The target is the RNA-binding protein Hfq from Bacillota.

Target sequence: MNKQQNNLQDIFLNSARKNKMPVTIYLSTGFQINGTVKGFDSFTVILDSEGKQMLIYKHAITTVTPEKPILFVDNES

Starting antibody Fv, numbered sequentially along each chain: VH: QVQLQESGPGLVKPSETLSLTCTVSGSSLTSYAVHWVRQPPGKGLEGLGVIWPDGRTNYNSALMSRVTISKDNSKSQVSLKMSSLTAADTAVYYCARSGSHLALEVWGQGTTVTVSS VL: DIQMTQSPSSLSASLGDRVTISCSASQGISGFLNWYQQKPDGTVKLLIYYASNLGSGVPSRFSGSGSGTDYTLTISSLQPEDIATYYCQQVLYSPVTFGGGTKLEIK

A model of the two together, with the target as the first chain:
């Protein structure tokens, strides 16, 4: 799985999880959920929001906004 | 205590534009979203759209060509405009507030709009 | 769009009865389901959010359960003030959709 076309997605989510970075997840409905990423796989994200764990399908997510920028080694020019 | 109150004309003519106002007290429009929901006579609830604290909007795709939601944070007012009215737009119109629970937590009492010539 | 099918469309029950109302989604919604109560005068209140959490000020005789596509609202002991129409709502997929409603009467 680590050499898939979604390396940037995995880098982003894994950095957010490891750093316990507060994120905002935007659903396709426009609802926003604030929390921390507890885990993820190819299809889902597990978010802890106000003490509730939520399993959110990635295809229902439009945007994930971290509280602080996620650093990448080189996203090129 | 948080209260939402819908206001606007009760009777409007076909082809005209409906203009409704939701006045919010006890709560800031910069912290909570406001939704518009309607209910035709004898039928269920239908979401029309929402305006988020940051001003983004999402609309019911079946109606989005005719519906505009806007707000004035300083007046604590949210507007609904719906163009090209027909008799099918006759309904009770509600505004409702949502927060962190992803639910319409506080509702207005609703205002009846009849579209008739 | 996600179809939300409520069952039954109406029912009558006696005071003190245990009442259950079902809501089925056309695809899995991962617990992003709310329940609302609409009184005969048209006032609407949130009962349950995220499948099973009680709304503010909601009596404990109300409970919600379910997962995936199938969800249930339960009233453990029916009271006179529970005469209402009950709606489920999904909020995971755009557009947000409501069920067709369940009208509850007391005989």
């Amino acid at each position: 799985m680590n050499k898939q076309q979604n390396n940037l997605q995995d880098i982003f989510l894994n950095s957010a999880r490891k750093n316990k970075m507060p994120v905002t997840i935007y659903l396709s409905t426009g609802f926003q959920i604030n929390g921390t990423v507890k885990g993820f796989d190819s299809f889902t994200v597990i978010l802890d929001s106000e003490g509730k764990q939520m399993l959110i399908y990635k295809h229902a997510i439009t945007t994930v906004t971290p509280e602080k920028p996620i650093l990448f080694v080189d996203n090129e020019s | 205590q948080v209260q939402l109150q819908e206001s606007g004309p009760g009777l409007v003519k076909p082809s005209e534009t409906l203009s409704l106002t939701c006045t919010v007290s006890g709560s800031s429009l910069t912290s909570y979203a406001v939704h518009w929901v309607r209910q035709p006579p004898g039928k269920g609830l239908e979401g029309l759209g929402v305006i988020w604290p940051d001003g983004r909007t999402n609309y019911n795709s079946a109606l989005m060509s005719r519906v505009t939601i806007s707000k004035d944070n300083s007046k604590s007012q949210v507007s609904l405009k719906m163009s090209s009215l027909t008799a099918a737009d006759t309904a009770v119109y509600y505004c409702a507030r949502s927060g962190s629970h992803l639910a319409l937590e506080v509702w207005g009492q609703g205002t009846t709009v009849t579209v008739s010539s | 769009d996600i179809q939300m099918t409520q069952s039954p469309s109406s029912l009558s029950a006696s005071l003190g009865d245990r009442v259950t109302i079902s809501c089925s989604a056309s695809q899995g919604i991962s617990g992003f389901l709310n329940w609302y109560q609409q009184k005969p005068d048209g006032t609407v209140k949130l009962l349950i959010y995220y499948a099973s959490n009680l709304g503010s000020g909601v009596p404990s005789r109300f409970s919600g359960s379910g997962s995936g596509t199938d969800y249930t609202l339960t009233i453990s002991s029916l009271q006179p003030e529970d005469i209402a129409t009950y709606y489920c709502q999904q909020v995971l997929y755009s557009p947000v959709t409501f069920g067709g409603g369940t009208k509850l009467e007391i005989k």

All structures and outcomes here are computed predictions, and none has been checked by experiment.

## Step 1: light Phe32

Light F32D, in CDR-L1, made the modelled interface deteriorate sharply. The phenylalanine had rested on target Leu27, Ile33 and Ile56, and the variant had no reliable pose. A short, charged side chain was probably a poor match for this hydrophobic patch.

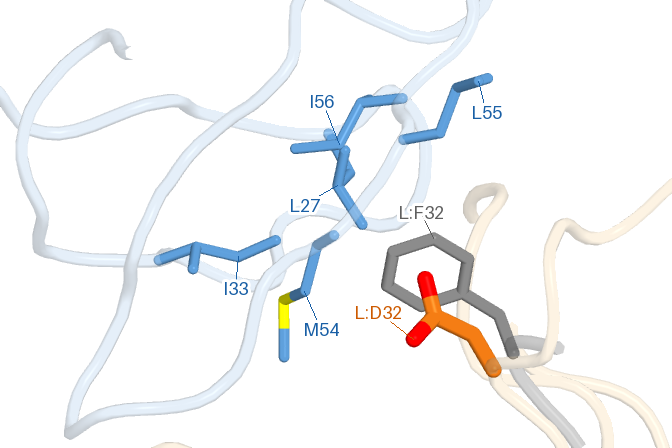
Light F32D overlaid on the earlier pose near target Leu27, Ile33 and Ile56, with the old side chain gray, the new one orange and target residues blue. Only one of the repeated predictions is pictured each time, with dashes for its possible hydrogen bonds; the text follows the consensus of the predictions, so the two can differ.

## Step 2: heavy Leu102 and light Tyr93

With heavy L102T and light Y93H, the modelled interface held about level, and the incumbent stayed. In CDR-H3, threonine kept leucine's packing on target Phe31 and Ile33. In CDR-L3, histidine lost tyrosine's hydrogen bond to target His59 and its packing on His59 and Ala60. New packing between heavy Ser98 and target Phe31 may have compensated.

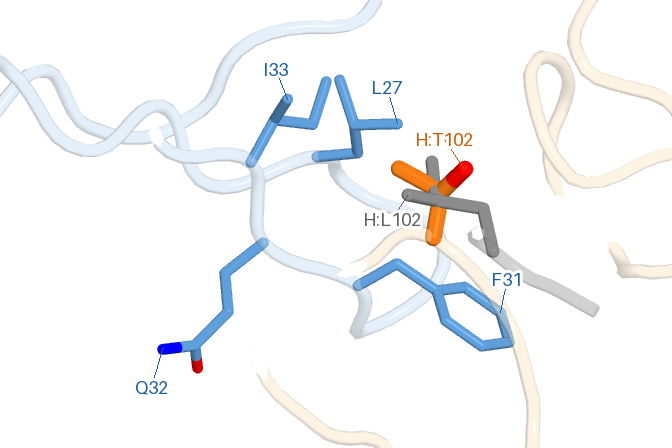
Heavy L102T beside target Phe31 and Ile33.

## Step 3: heavy Ser98 and Ser100

Heavy S98W and S100Y, both in CDR-H3, brought a severe deterioration of the modelled interface. Ser98 had only grazed target Phe31, and Ser100 had no lasting contact. With both aromatics present, no dependable pose emerged, perhaps because they crowded the loop.

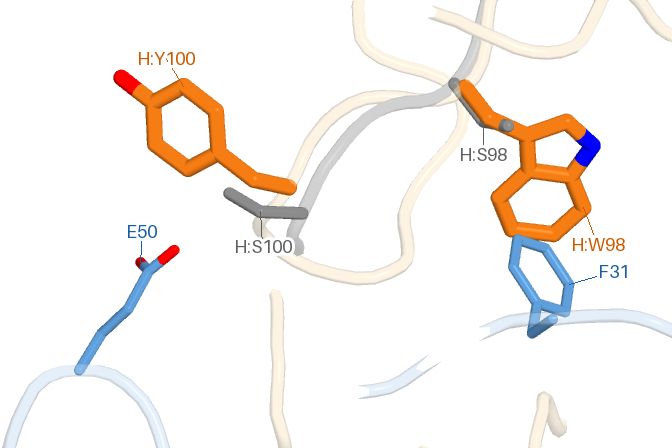
Heavy S98W and S100Y overlaid on the earlier pose near target Phe31 and Glu50.

## Step 4: heavy His35 and light Tyr49

The modelled interface deteriorated with heavy H35Y and light Y49Q. Heavy His35, in CDR-H1, had packed against target Phe31, while light Tyr49, in the framework, had brushed target Lys52. The variant's pose was uncertain, and either change could have been responsible.

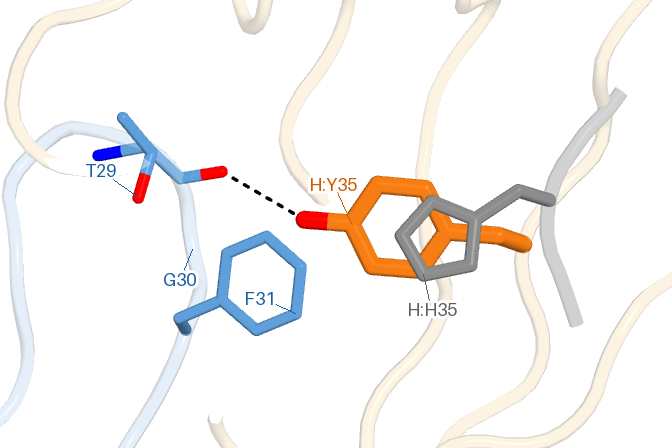
Heavy H35Y near target Thr29, Gly30 and Phe31.

## Step 5: heavy Leu102 and light Phe32

Combining heavy L102V with light F32V caused the modelled interface to deteriorate greatly. The original residues had together covered target Leu27, Phe31, Ile33 and Ile56, and the valines gave no trustworthy pose. Since heavy 102 had tolerated threonine, losing the light-chain ring was the likelier cause, suggesting that size mattered there as well as hydrophobicity.

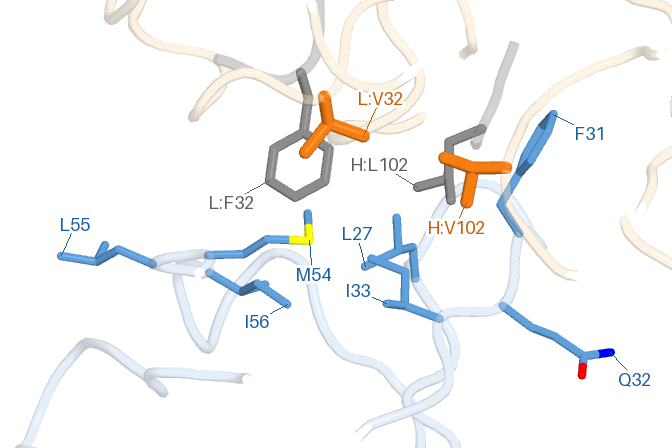
Heavy L102V and light F32V near target Leu27, Phe31, Ile33 and Ile56.

## Step 6: heavy Arg56 and light Val96

After heavy R56M and light V96N, the modelled interface deteriorated badly. The CDR-H2 arginine had scarcely reached target Tyr26 and Gln32, whereas the CDR-L3 valine had packed on target Thr29. The variant could not be placed reliably. Burying a polar amide may have been costly, though the lost charge could also have mattered.

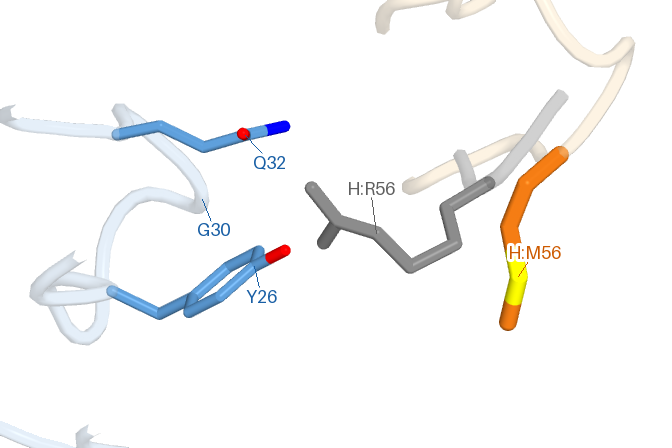
Heavy R56M overlaid on the earlier pose near target Tyr26 and Gln32.

## Step 7: light Ser94

Light S94T alone produced a large deterioration in the modelled interface. This CDR-L3 serine had sat against Thr29 in a target loop, and threonine left no credible pose. There may have been no room for even an extra methyl group.

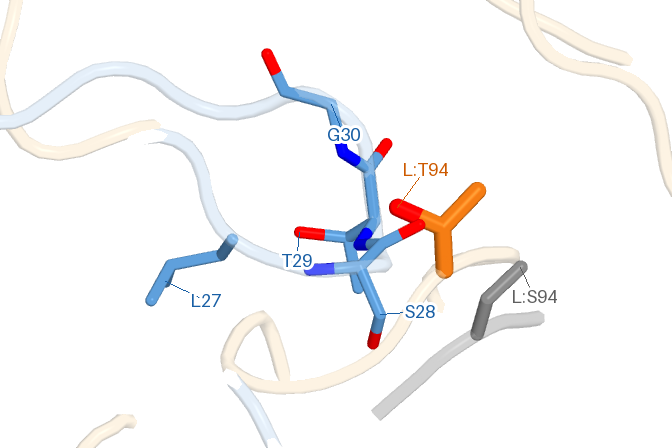
Light S94T overlaid on the earlier pose near target Ser28 and Thr29.

## Step 8: heavy Ser100

Heavy S100N improved the modelled interface and became the incumbent. Where serine had made no lasting contact, asparagine hydrogen-bonded to target Gln32, packed on Asn34 and formed a backbone-to-backbone hydrogen bond with it. A neutral amide plausibly suited this polar stretch of strand. Heavy His101 also gained packing on target Glu50, while light Leu92 lost it on target Tyr57.

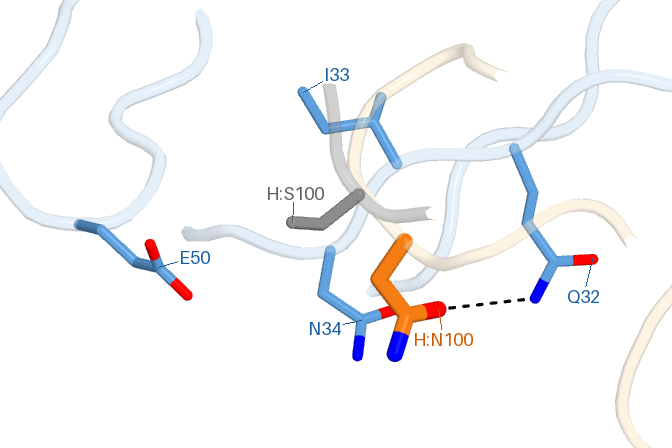
Heavy S100N beside target Gln32, Asn34 and Glu50.

## Step 9: heavy Ser98 and Asn100

Under heavy S98D and N100Y, the modelled interface deteriorated. Aspartate went beyond serine's glancing contacts, packing on target Phe31 and Gln32 and hydrogen-bonding to the Gln32 backbone. Tyrosine kept the backbone bond to target Asn34 and reached Thr24, but lost the hydrogen bond to Gln32. That loss, or a charge beside target Phe31, may have outweighed the added contacts.

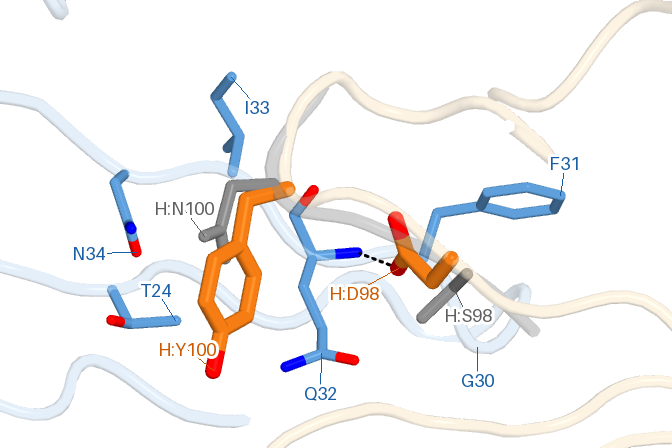
Heavy S98D and N100Y near target Thr24, Phe31, Gln32 and Asn34.

## Step 10: heavy Asn100 and light Ser94

The modelled interface deteriorated steeply when heavy N100D was paired with light S94Y. Asparagine had bonded to target Gln32 and Asn34, and serine to the backbone of target Ser28, but the variant had no reliable pose. Aspartate lacks asparagine's side-chain hydrogen-bond donor, and tyrosine added bulk where even threonine had been disruptive, so both were suspect.

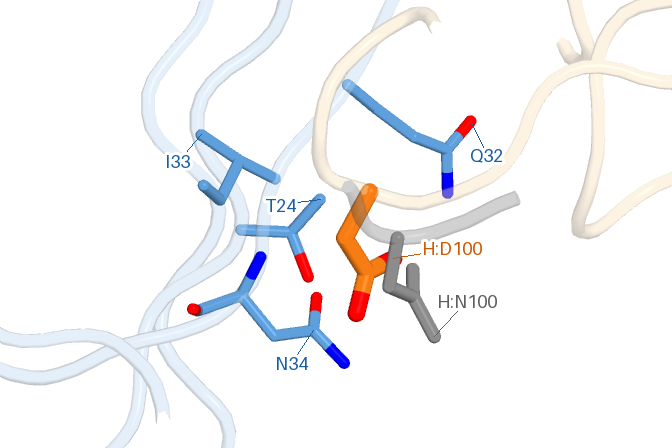
Heavy N100D overlaid on the earlier pose near target Gln32 and Asn34.

## Step 11: heavy His101 and Leu104

Heavy H101K with L104V, both in CDR-H3, led the modelled interface to deteriorate. Histidine had hydrogen-bonded to target Glu50 and the Gln32 backbone, and leucine had packed on target Phe31. Neither replacement held a contact, despite lysine's potential to pair with glutamate. The pose shifted, and heavy Ser31 and Tyr32 lost their hold on target Gln32.

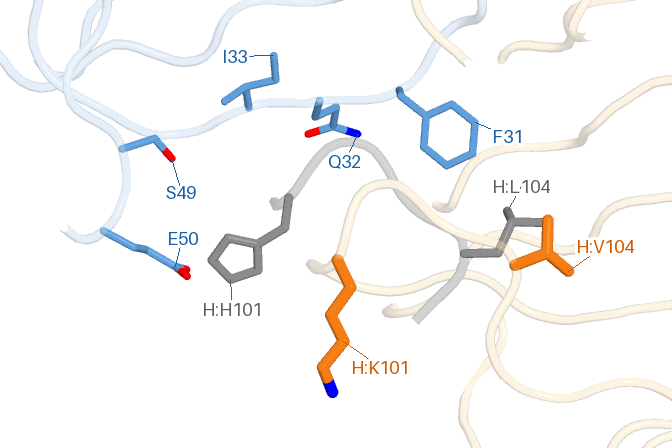
Heavy H101K and L104V near target Phe31, Gln32 and Glu50.

## Step 12: light Tyr50

A major deterioration of the modelled interface followed light Y50R in CDR-L2. Arginine still packed on target Met54, as tyrosine had, but the pose moved and heavy Ser31 and Tyr32 again let go of target Gln32. A flat ring may have seated the antibody better than a flexible cation close to target Lys52.

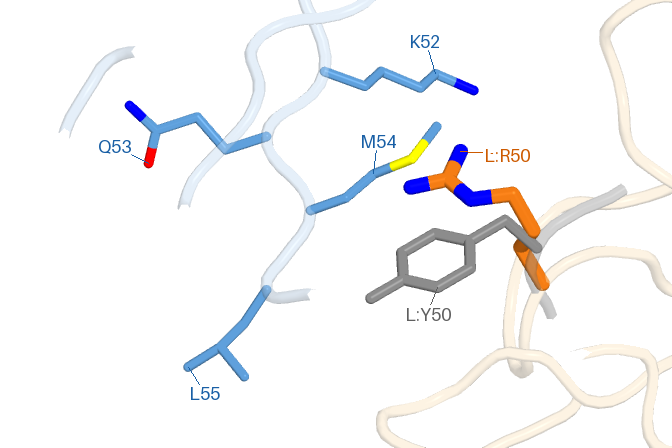
Light Y50R beside target Lys52 and Met54.

## Step 13: heavy Ser98 and light Ser30

With heavy S98P and light S30I, the modelled interface improved, and both changes were carried forward. Proline packed on target Phe31, and the CDR-L1 isoleucine on target Leu55 and Tyr57, where each serine had made only faint contact. Heavy His35 gained a hydrogen bond to the target Gly30 backbone, while heavy Ser31 lost its bond to target Gln32. Better nonpolar coverage probably helped, though the changes were not tested separately.

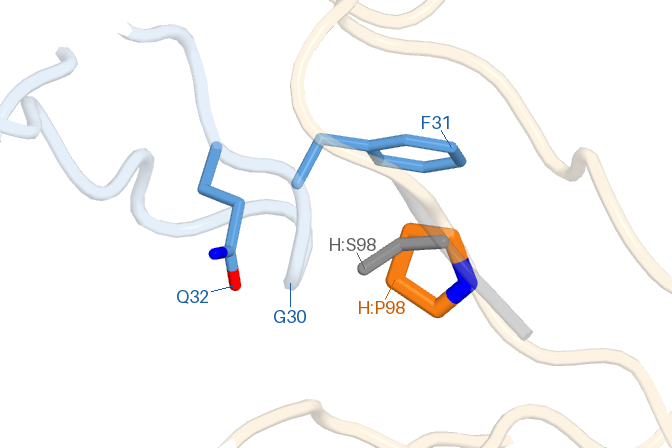
Heavy S98P beside target Gly30, Phe31 and Gln32.

## Step 14: heavy Gly99 and Leu102

Heavy G99V and L102T together improved the modelled interface, giving a new incumbent. Glycine had skimmed target Gln32, and valine made no lasting contact. Threonine packed on target Phe31 and Ile33, whereas leucine had met Leu27, Ile33, Met54 and the Gln32 backbone.

Heavy Ser31 regained its bond to target Gln32, heavy Trp52 reached target Thr62, and light Ile30 reached target Ile56. However, heavy His35 and Asn100 lost their bonds to target Gly30 and Gln32, respectively. These exchanges did not clearly explain the gain, which may have come from a reshaped CDR-H3.

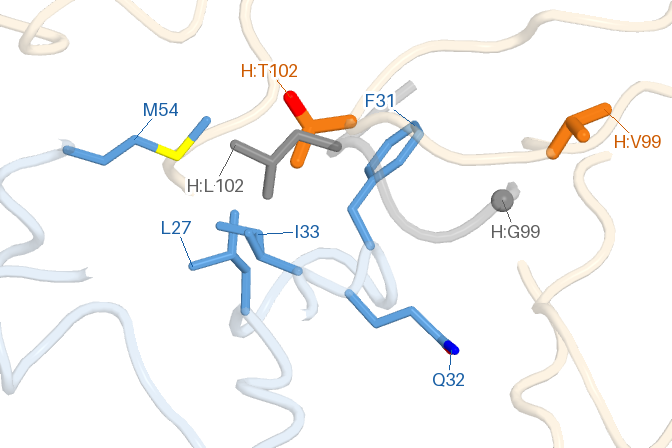
Heavy G99V and L102T near target Phe31, Gln32 and Ile33.

## Step 15: heavy Trp52 and light Asn53

Introducing heavy W52L and light N53T made the modelled interface deteriorate. The CDR-H2 tryptophan had spanned target Tyr26, Ser28, Gly30 and Thr62, of which leucine kept only Gly30. In CDR-L2, threonine lost asparagine's hydrogen bond to target Lys52. Both replacements seemed too short, and new bonds to the target Ser28 backbone did not make up for them.

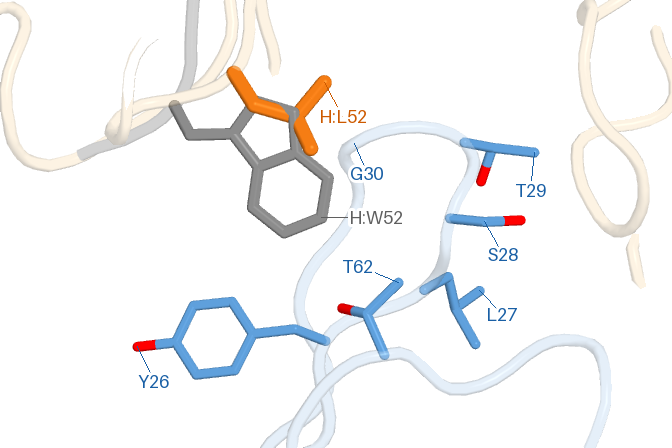
Heavy W52L near target Tyr26, Ser28, Gly30 and Thr62.

## Step 16: heavy Ser31 and light Ser94

For heavy S31Y with light S94P, the modelled interface deteriorated drastically. The CDR-H1 serine had bonded through its backbone to target Gln32, and the light-chain serine had packed on target Thr29. No dependable pose remained. Proline may have distorted the tight fit at Thr29, but the tyrosine could not be ruled out.

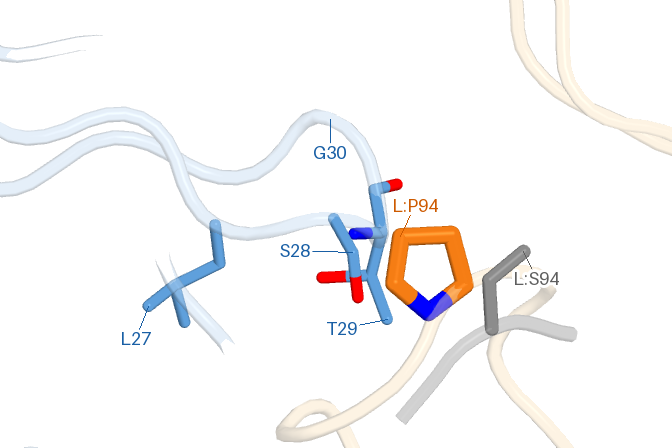
Light S94P overlaid on the earlier pose near target Ser28 and Thr29.

## The final design and what Hfq favors

The best design came from step 14 and carried heavy S98P, G99V, S100N and L102T with light S30I. Its modelled interface was confidently placed and greatly improved over the start.

Final sequence: VH: QVQLQESGPGLVKPSETLSLTCTVSGSSLTSYAVHWVRQPPGKGLEGLGVIWPDGRTNYNSALMSRVTISKDNSKSQVSLKMSSLTAADTAVYYCARPVNHTALEVWGQGTTVTVSS VL: DIQMTQSPSSLSASLGDRVTISCSASQGIIGFLNWYQQKPDGTVKLLIYYASNLGSGVPSRFSGSGSGTDYTLTISSLQPEDIATYYCQQVLYSPVTFGGGTKLEIK

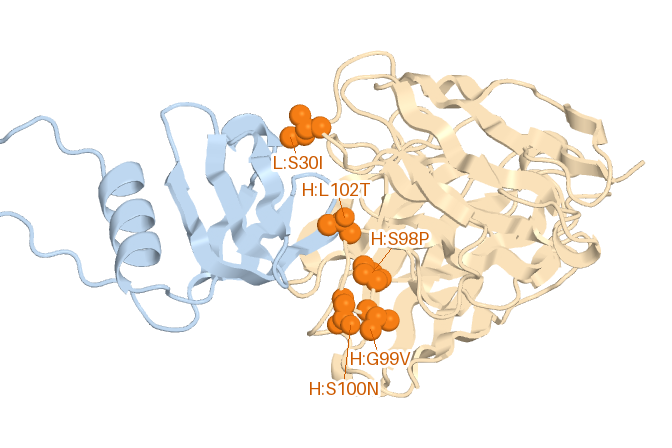
The final complex, with the target pale blue, the binder pale orange and side chains that differ from the start as orange spheres.

The predictions favored close coverage of the target's hydrophobic strands. Target Phe31 was central, surrounded by heavy His35, Pro98, Thr102 and Leu104 and light Val91 and Val96. Aromatics were preferred at light 32 over target Leu27, Ile33 and Ile56, at light 50 on target Met54, and probably at heavy 52 across target Tyr26 and Gly30. Isoleucine at light 30 suited target Leu55 to Tyr57.

At the polar margins, the models favored neutral hydrogen-bonding residues: serine at light 94 by target Thr29, probably asparagine at light 53 by target Lys52, and asparagine at heavy 100, although its contacts with target Gln32 and Asn34 did not persist in the final model. The predictions argued against shrinking those aromatics, putting charge on the hydrophobic surface, adding bulky rings at heavy 98 and 100, or replacing light Ser94.